# Shaping a minibinder against an archaeal TIGR00295 family protein

A methionine, the very first residue of the target chain, sits in a loop at the binding site, offering a flexible, nonpolar side chain. The target is a TIGR00295 family protein from Archaea, and the binder is a helical protein of 83 residues. All structures and binding outcomes here are computed predictions, and none comes from an assay.

Target sequence: MSIQLLRSVGCPDWVIEHSLAVKKKAMELSENLPVDRELVKTGALLHDIGRSVSSGVDHAVEGARILRDLGYPPEVVRIVERHVGAGIPPDEAETLGLPPGDYMPETLEEKIVAHADNLLNGSEEVDIDFVIEKWSRRLGKDHPSIERLKKLHAELLG

Starting binder: SEALEALKAFRKVFLKAAKKEGLSKEDVKEFEKAYKKAVKNEKKFSRRALKLIRNMIDDFRENGKAILMLRLFRWLLRRFLKQ

Predicted starting complex, target first:
Amino acid sequence: MSIQLLRSVGCPDWVIEHSLAVKKKAMELSENLPVDRELVKTGALLHDIGRSVSSGVDHAVEGARILRDLGYPPEVVRIVERHVGAGIPPDEAETLGLPPGDYMPETLEEKIVAHADNLLNGSEEVDIDFVIEKWSRRLGKDHPSIERLKKLHAELLG
Amino acid sequence: SEALEALKAFRKVFLKAAKKEGLSKEDVKEFEKAYKKAVKNEKKFSRRALKLIRNMIDDFRENGKAILMLRLFRWLLRRFLKQ
Repeated sequence: MSIQLLRSVGCPDWVIEHSLAVKKKAMELSENLPVDRELVKTGALLHDIGRSVSSGVDHAVEGARILRDLGYPPEVVRIVERHVGAGIPPDEAETLGLPPGDYMPETLEEKIVAHADNLLNGSEEVDIDFVIEKWSRRLGKDHPSIERLKKLHAELLG
Repeated sequence: SEALEALKAFRKVFLKAAKKEGLSKEDVKEFEKAYKKAVKNEKKFSRRALKLIRNMIDDFRENGKAILMLRLFRWLLRRFLKQ
């Protein structure tokens, strides 16, 4: 049903393919962790739904808005709203032009979906060293998000 | 018109799902209100909006969840019709 929703709101095929890969990775990361596995599955499948209306960093905020309008529970909405990178703290959200707020993942389910997304390049799984190098090139090796990425990875896979 | 045909087909799929799932009279009334608004504005539907209506018909024909269909339909109308 979640894939049908992505089509219904107009997500392109590559978003659907990516979302399936993220779901598979998120369920793997969830093994032997004390999480609501259905919540992780749903959040992973829907995390990029906002790409139906935005190609920018605000797709998480737009996705959260769509799901809120459709009556999804707050737990799912928060997963989607907080899934970009290793989270976006309020000062970075302001710099990026996002609505004021804290977009840092808090629950284990939120962290798993965000990081499963990080460990994919499109629909291809990549290791953490690839991701660190990719982010370093884009943001600079001293960007605070890189330390957040390392901390998130250690928390989930350490 | 293409819009009217798509809207009628979507209504048929919705009503079948609503009956099977025992949707409340209030929710069915809410759908019918949205449907009447959509029919009145059928000439305003872009080609993209029509594609989404057809996607919803195909996606929900056999496995519809009526309350989700209602909410999606209302979302689509808010996005693509000016009021």

In the starting binder, helix 3 lays Leu52 against target Val9, Met56 against target Ser8 and Phe60 against target Met1. On helix 4, Leu72 meets target Leu5 and Leu70, Trp75 meets target Val9 and Ile66, and Arg71, Arg78 and Arg79 supply polar contacts. Each round mutates the working design, meaning the best binder so far.

## The connecting loop and its flanking helices

In round 1, the binder bearing p.Asn63Asp + p.Leu68Ala + p.Arg78Glu is predicted to hold the target far less well than the starting design. Asn63 and Leu68 originally graze target Met1, while Arg78 forms a salt bridge with target Asp69. The variant has no reliable pose and is dropped. Repulsion between Glu78 and that aspartate is a plausible cause.

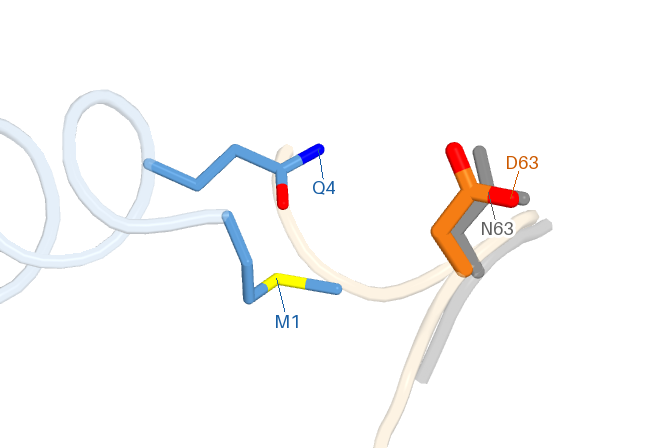
Mutation p.Asn63Asp, overlaid on the earlier pose near target Met1 and Gln4, with the old side chain gray, the new one orange and target residues blue. Throughout, dashed lines are the polar contacts of just the one model drawn; the text counts only contacts that most of the models share.

For round 2, p.Leu50Ile + p.Asp59Leu + p.Gly64Ala, the computation gives tighter binding. Position 59 on helix 3 surrenders a salt bridge to target Arg7 and a hydrogen bond to target Ser8, but as leucine it keeps target Gln4 and reaches Met1. Nonpolar packing may outweigh polar bonds that compete with water, although positions 50 and 64, which make no lasting contact, could help indirectly. All three mutations carry forward.

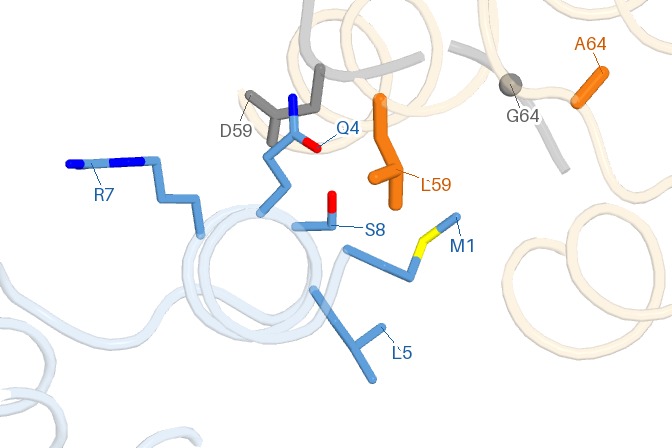
Mutations p.Asp59Leu + p.Gly64Ala beside target Met1, Gln4, Arg7 and Ser8.

The round 3 variant, p.Arg48Leu + p.Arg71Trp + p.Arg78Tyr, shows a large loss in predicted affinity. In the working design, Arg48 and Arg71 hydrogen-bond to the target backbone at Gly10 and Leu70 respectively, and Arg78 pairs with target Asp69. The uncharged replacements probably cannot reproduce these links. No convincing complex emerges, and the variant is discarded.

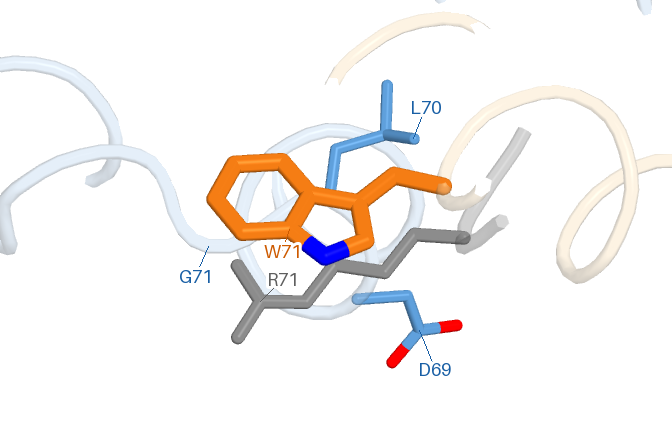
Mutation p.Arg71Trp near target Asp69, Leu70 and Gly71.

Applied to the working design in round 4, p.Leu59Ala + p.Asn63His favors modelled binding. Ala59 retains target Gln4 but releases Met1. That target methionine, only brushed by Asn63, now rests against the binder's His63 and Phe60, so these rings may more than compensate for the shorter side chain. Both mutations are kept.

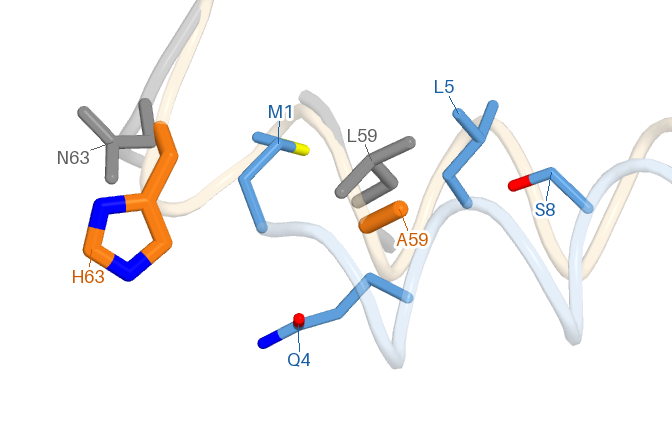
Mutations p.Leu59Ala + p.Asn63His with target Met1, Gln4, Leu5 and Ser8.

## The nonpolar patch and its arginine border

In round 5, the binder carrying p.Phe60Ala + p.Arg71Gln + p.Arg79Pro is expected to bind far worse, and it cannot be placed with confidence. The mutations remove the ring against target Met1 and two arginines that bond to the target backbone, Arg71 at Leu70 and Arg79 at Val9 and Ser52. Proline may also distort helix 4. The working design stands.

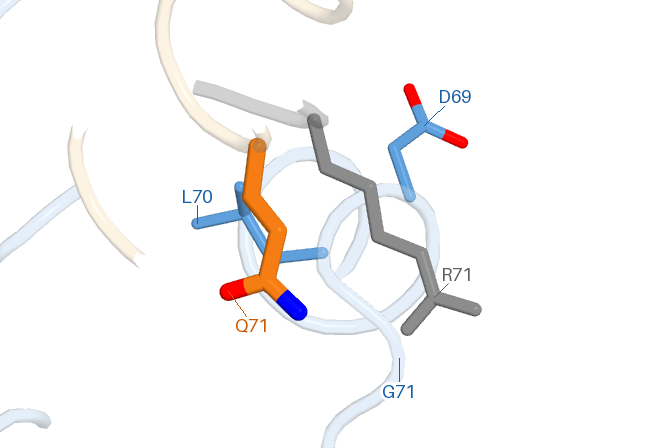
Mutation p.Arg71Gln beside target Asp69, Leu70 and Gly71.

Computation for round 6, p.Leu52Phe + p.His63Asn, gives much weaker binding and no dependable pose. Phenylalanine may be too bulky for the place Leu52 fills against target Val9, and the loop loses the histidine that rests on target Met1. Either could be responsible, and neither is kept.

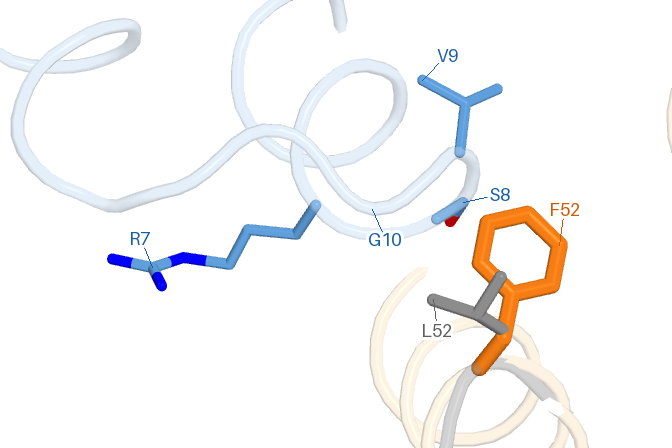
Mutation p.Leu52Phe, superimposed on the earlier pose, near target Ser8, Val9 and Gly10.

Variant p.Arg48His + p.Arg71Tyr, assessed in round 7, suffers a large drop in predicted affinity and is set aside. In the working design, Arg48 now bonds to the backbone of target Ser52, and Arg71 both bonds to and lies against target Leu70. The variant's placement is uncertain, but its rings probably lack the reach and flexibility of arginine.

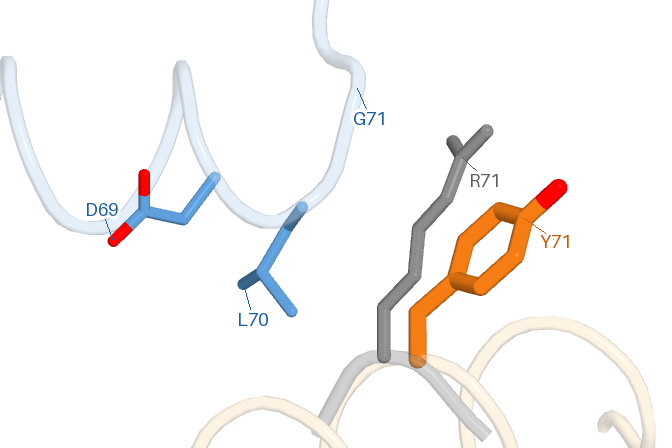
Mutation p.Arg71Tyr with target Asp69, Leu70 and Gly71.

Introduced in round 8, p.Leu52Ile + p.Asn55Ser + p.Arg79Trp strongly disfavors computed binding, leaving no trustworthy pose. Isoleucine branches closer to the backbone than leucine and may fit target Val9 differently. Serine may be too short for the bond from Asn55 to the backbone of target Arg7, and tryptophan is unlikely to replace the hydrogen bonds of Arg79. None is retained.

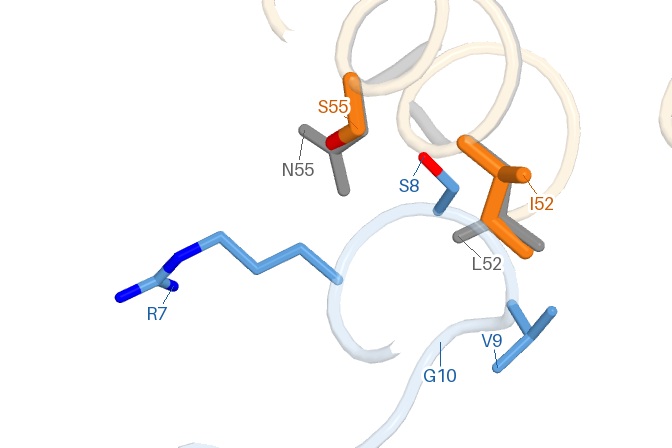
Mutations p.Leu52Ile + p.Asn55Ser, overlaid on the earlier pose, by target Arg7, Ser8 and Val9.

In round 9, the binder with p.Ile53Leu + p.His63Gly + p.Trp75Leu is predicted to grip far less well and is rejected. Leu75 only skims target Val9 and Ile66, which the broad tryptophan ring covers, suggesting an underfilled patch. Gly63 and Phe60 lose target Met1, and binder position 53 stays out of contact. New contacts from Ala64 to target Met1 and from Asn55 to target Gln4 evidently do not compensate.

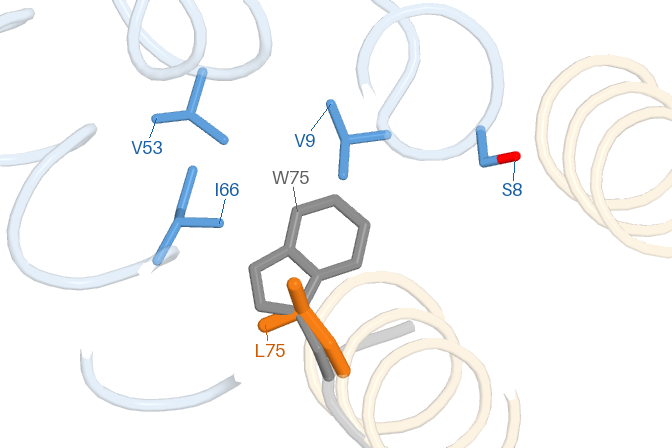
Mutation p.Trp75Leu among target Ser8, Val9, Val53 and Ile66.

For p.Leu52Tyr + p.Met56Leu in round 10, computed binding is much weaker, and the working design is unchanged. The original side chains sit against target Val9 and Ser8, whereas the variant finds no clear placement. As in round 6, a ring at binder position 52 may crowd the interface, though neither round tests it alone.

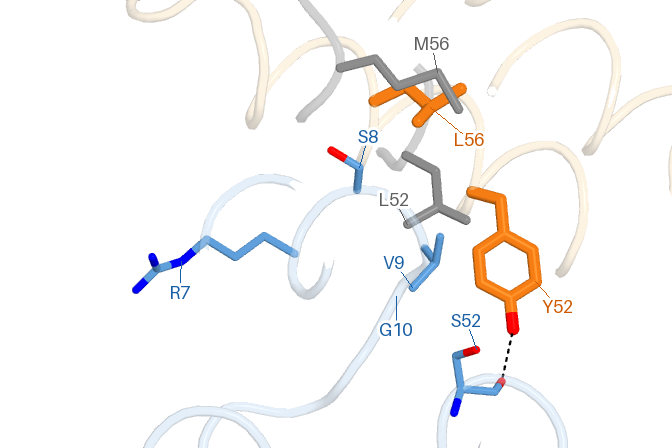
Mutations p.Leu52Tyr + p.Met56Leu near target Ser8, Val9 and Gly10.

## Helix 3 and the target's amino terminus

The round 11 variant, p.Ala59Asp + p.Phe60Tyr + p.His63Asn, shows a steep fall in predicted affinity and is dropped. Asp59 recovers its bonds to target Arg7 and Ser8, but Tyr60 leaves target Met1 and Asn63 scarcely reaches it. Asn55 also loses its bond to the target backbone. The restored salt bridge seems to be worth less than the contacts given up.

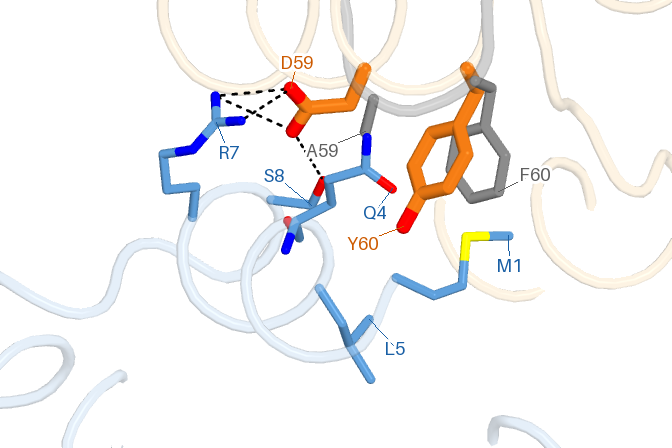
Mutations p.Ala59Asp + p.Phe60Tyr with target Met1, Gln4, Arg7 and Ser8.

Applied in round 12, p.Ala59Leu + p.Lys65Pro + p.Leu76Phe strongly favors predicted binding, and all three carry forward. Leu59 reaches target Leu5 as well as Gln4, Pro65 lightly meets target Met1, and position 76 remains without steady contact. Phe60 leaves target Met1, but Leu52 gains target Gly10 and Asn55 adds backbone hydrogen bonds to target Gln4 and Ser8. Proline may stiffen the loop and help seat helix 3. Since round 4 improves while removing Leu59, leucine alone cannot take the credit.

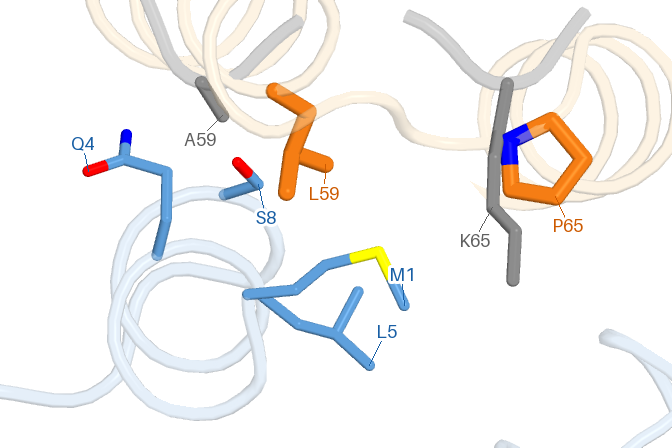
Mutations p.Ala59Leu + p.Lys65Pro beside target Met1, Gln4, Leu5 and Ser8.

In round 13, the binder bearing p.Val13Leu + p.Asp58Glu is expected to hold the target better, and it becomes the working design. Position 13 on helix 1 makes no stable target contact, position 58 leans on target Gln4 before and after, and Glu62 loses its packing against target Met1. These contacts do not explain the gain.

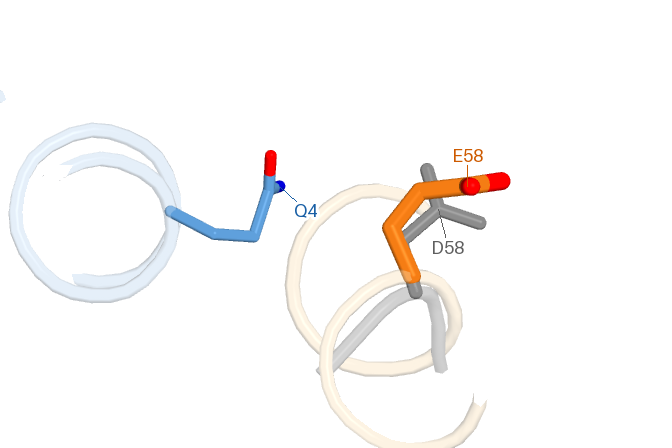
Mutation p.Asp58Glu next to target Gln4.

The calculation for round 14, p.Leu59His + p.Glu62Asn, gives much weaker binding. His59 trades target Leu5 for Met1, and Asn62 loses both the glutamate's bond to the backbone of target Met1 and its contact with Gln4. Asn55 also loses its backbone bonds to target Gln4 and Ser8. A polar ring and a shorter neighbor may together unseat helix 3, and both are discarded.

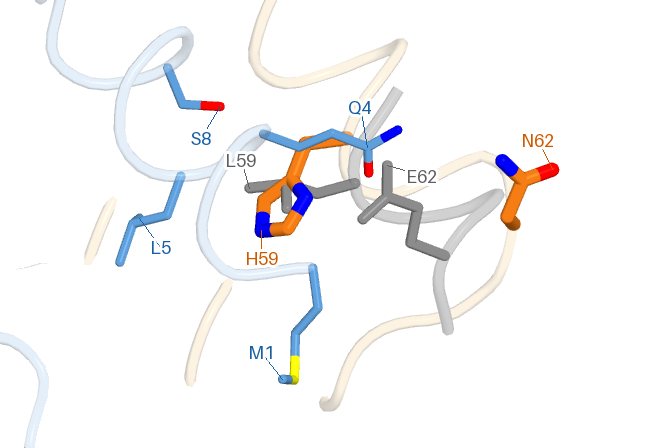
Mutations p.Leu59His + p.Glu62Asn near target Met1, Gln4, Leu5 and Ser8.

Variant p.Asn55His + p.Leu59Phe, in round 15, loses predicted affinity and is not adopted. His55 preserves most of the asparagine's contacts, but not the bond to the backbone of target Arg7. Phe59 adds target Met1 to Gln4 and Leu5, while Glu62 loses its bond to that methionine. The extra packing apparently fails to repay the missing hydrogen bonds.

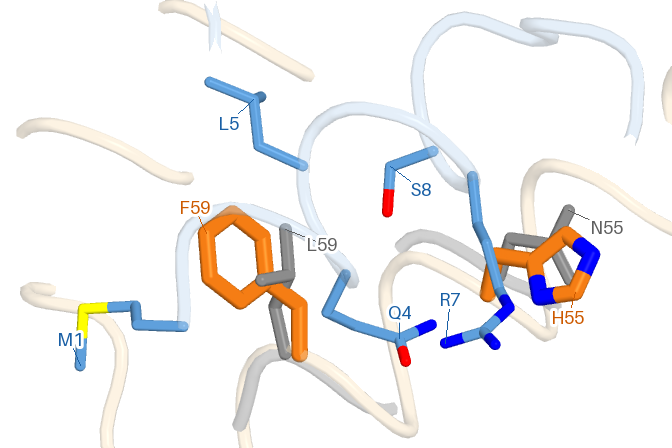
Mutations p.Asn55His + p.Leu59Phe with target Met1, Gln4, Leu5 and Arg7.

## The shared face of helices 3 and 4

Introduced in round 16, p.Asn55Trp + p.Met56Tyr + p.Arg79Val heavily disfavors modelled binding and yields no credible pose. Large rings replace the hydrogen-bonding Asn55 and a methionine that now only grazes target Ser8, possibly crowding the helices. Valine's side chain cannot make the bond from Arg79 to the backbone of target Ser52. The working design stays.

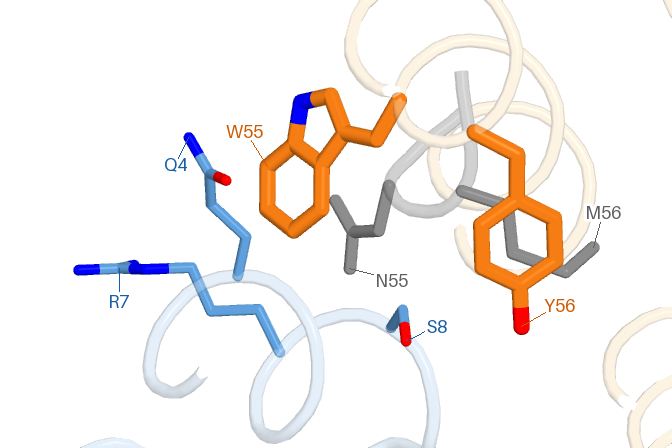
Mutations p.Asn55Trp + p.Met56Tyr beside target Gln4, Arg7 and Ser8.

In round 17, the binder carrying p.Arg48Thr + p.Leu72Trp + p.Arg78His is predicted to bind far worse and is rejected. Trp72 hydrogen-bonds to target Ser8 but abandons the leucine's packing against target Leu5 and Leu70. His78 loses the salt bridge, Thr48 loses an already faint contact, and Asn55 gives up backbone bonds. The new polar links, including one from Arg79 to target Val9, seem poor substitutes.

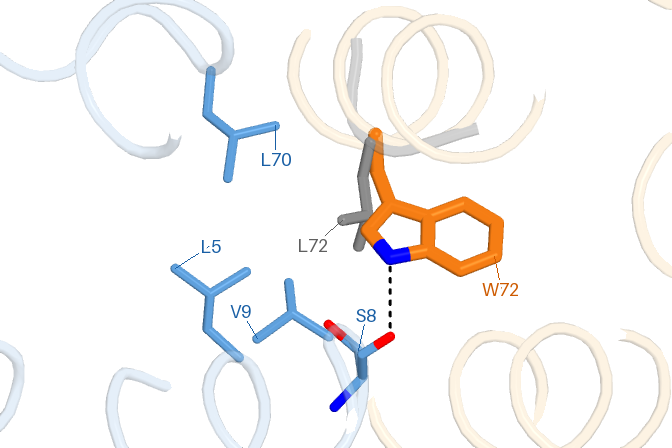
Mutation p.Leu72Trp among target Leu5, Ser8, Val9 and Leu70.

For round 18, p.Arg48Lys + p.Leu59Lys + p.Arg78Met, computed binding is much weaker, with no reliable pose. Lys48 conserves its charge, but Lys59 would bring one beside nonpolar target Leu5, and Met78 cannot form a salt bridge with target Asp69. Both effects may contribute, and the variant is dropped.

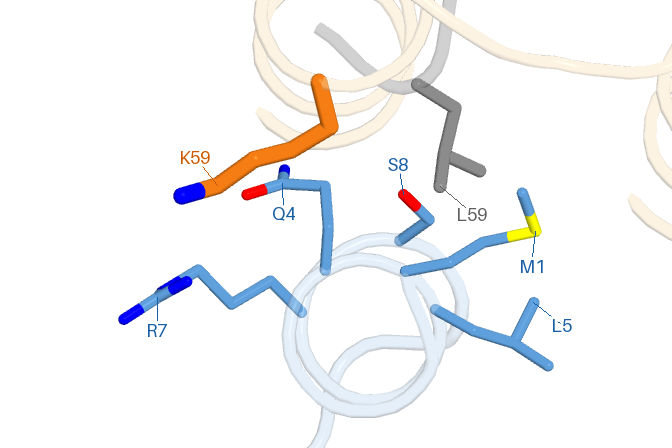
Mutation p.Leu59Lys, superimposed on the earlier pose, near target Gln4, Leu5 and Arg7.

## The interface as a whole

The best design comes from round 13 and is predicted to bind far better than the start, with a confidently modelled interface. It carries p.Val13Leu + p.Leu50Ile + p.Asp58Glu + p.Asp59Leu + p.Asn63His + p.Gly64Ala + p.Lys65Pro + p.Leu76Phe.

Final binder: SEALEALKAFRKLFLKAAKKEGLSKEDVKEFEKAYKKAVKNEKKFSRRAIKLIRNMIELFREHAPAILMLRLFRWFLRRFLKQ

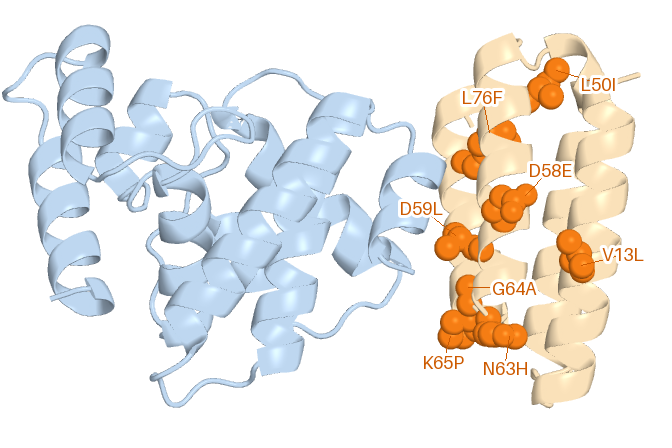
The final complex, with the target pale blue, the binder pale orange and side chains that differ from the start as orange spheres.

The predictions favor a closely fitted nonpolar center: Leu52 against target Val9 and Gly10, Leu59 against target Gln4 and Leu5, Leu72 against target Leu5 and Leu70, and the broad Trp75 across target Val9 and Ile66. Binder Pro65 and Leu68 cover target Met1.

Around that center, they favor polar side chains with suitable reach. Binder Asn55, Glu62, Arg71 and Arg79 bond to the target backbone at Arg7, Met1, Leu70 and Ser52 respectively, while Arg78 pairs with target Asp69.

Because every round combines mutations, individual preferences remain inferences. With that caution, the predictions argue against giving the binder aromatic rings at 52, 55 or 72, a charged or polar residue at 59, a smaller side chain at 75, or replacements for the arginines at 48, 71, 78 and 79.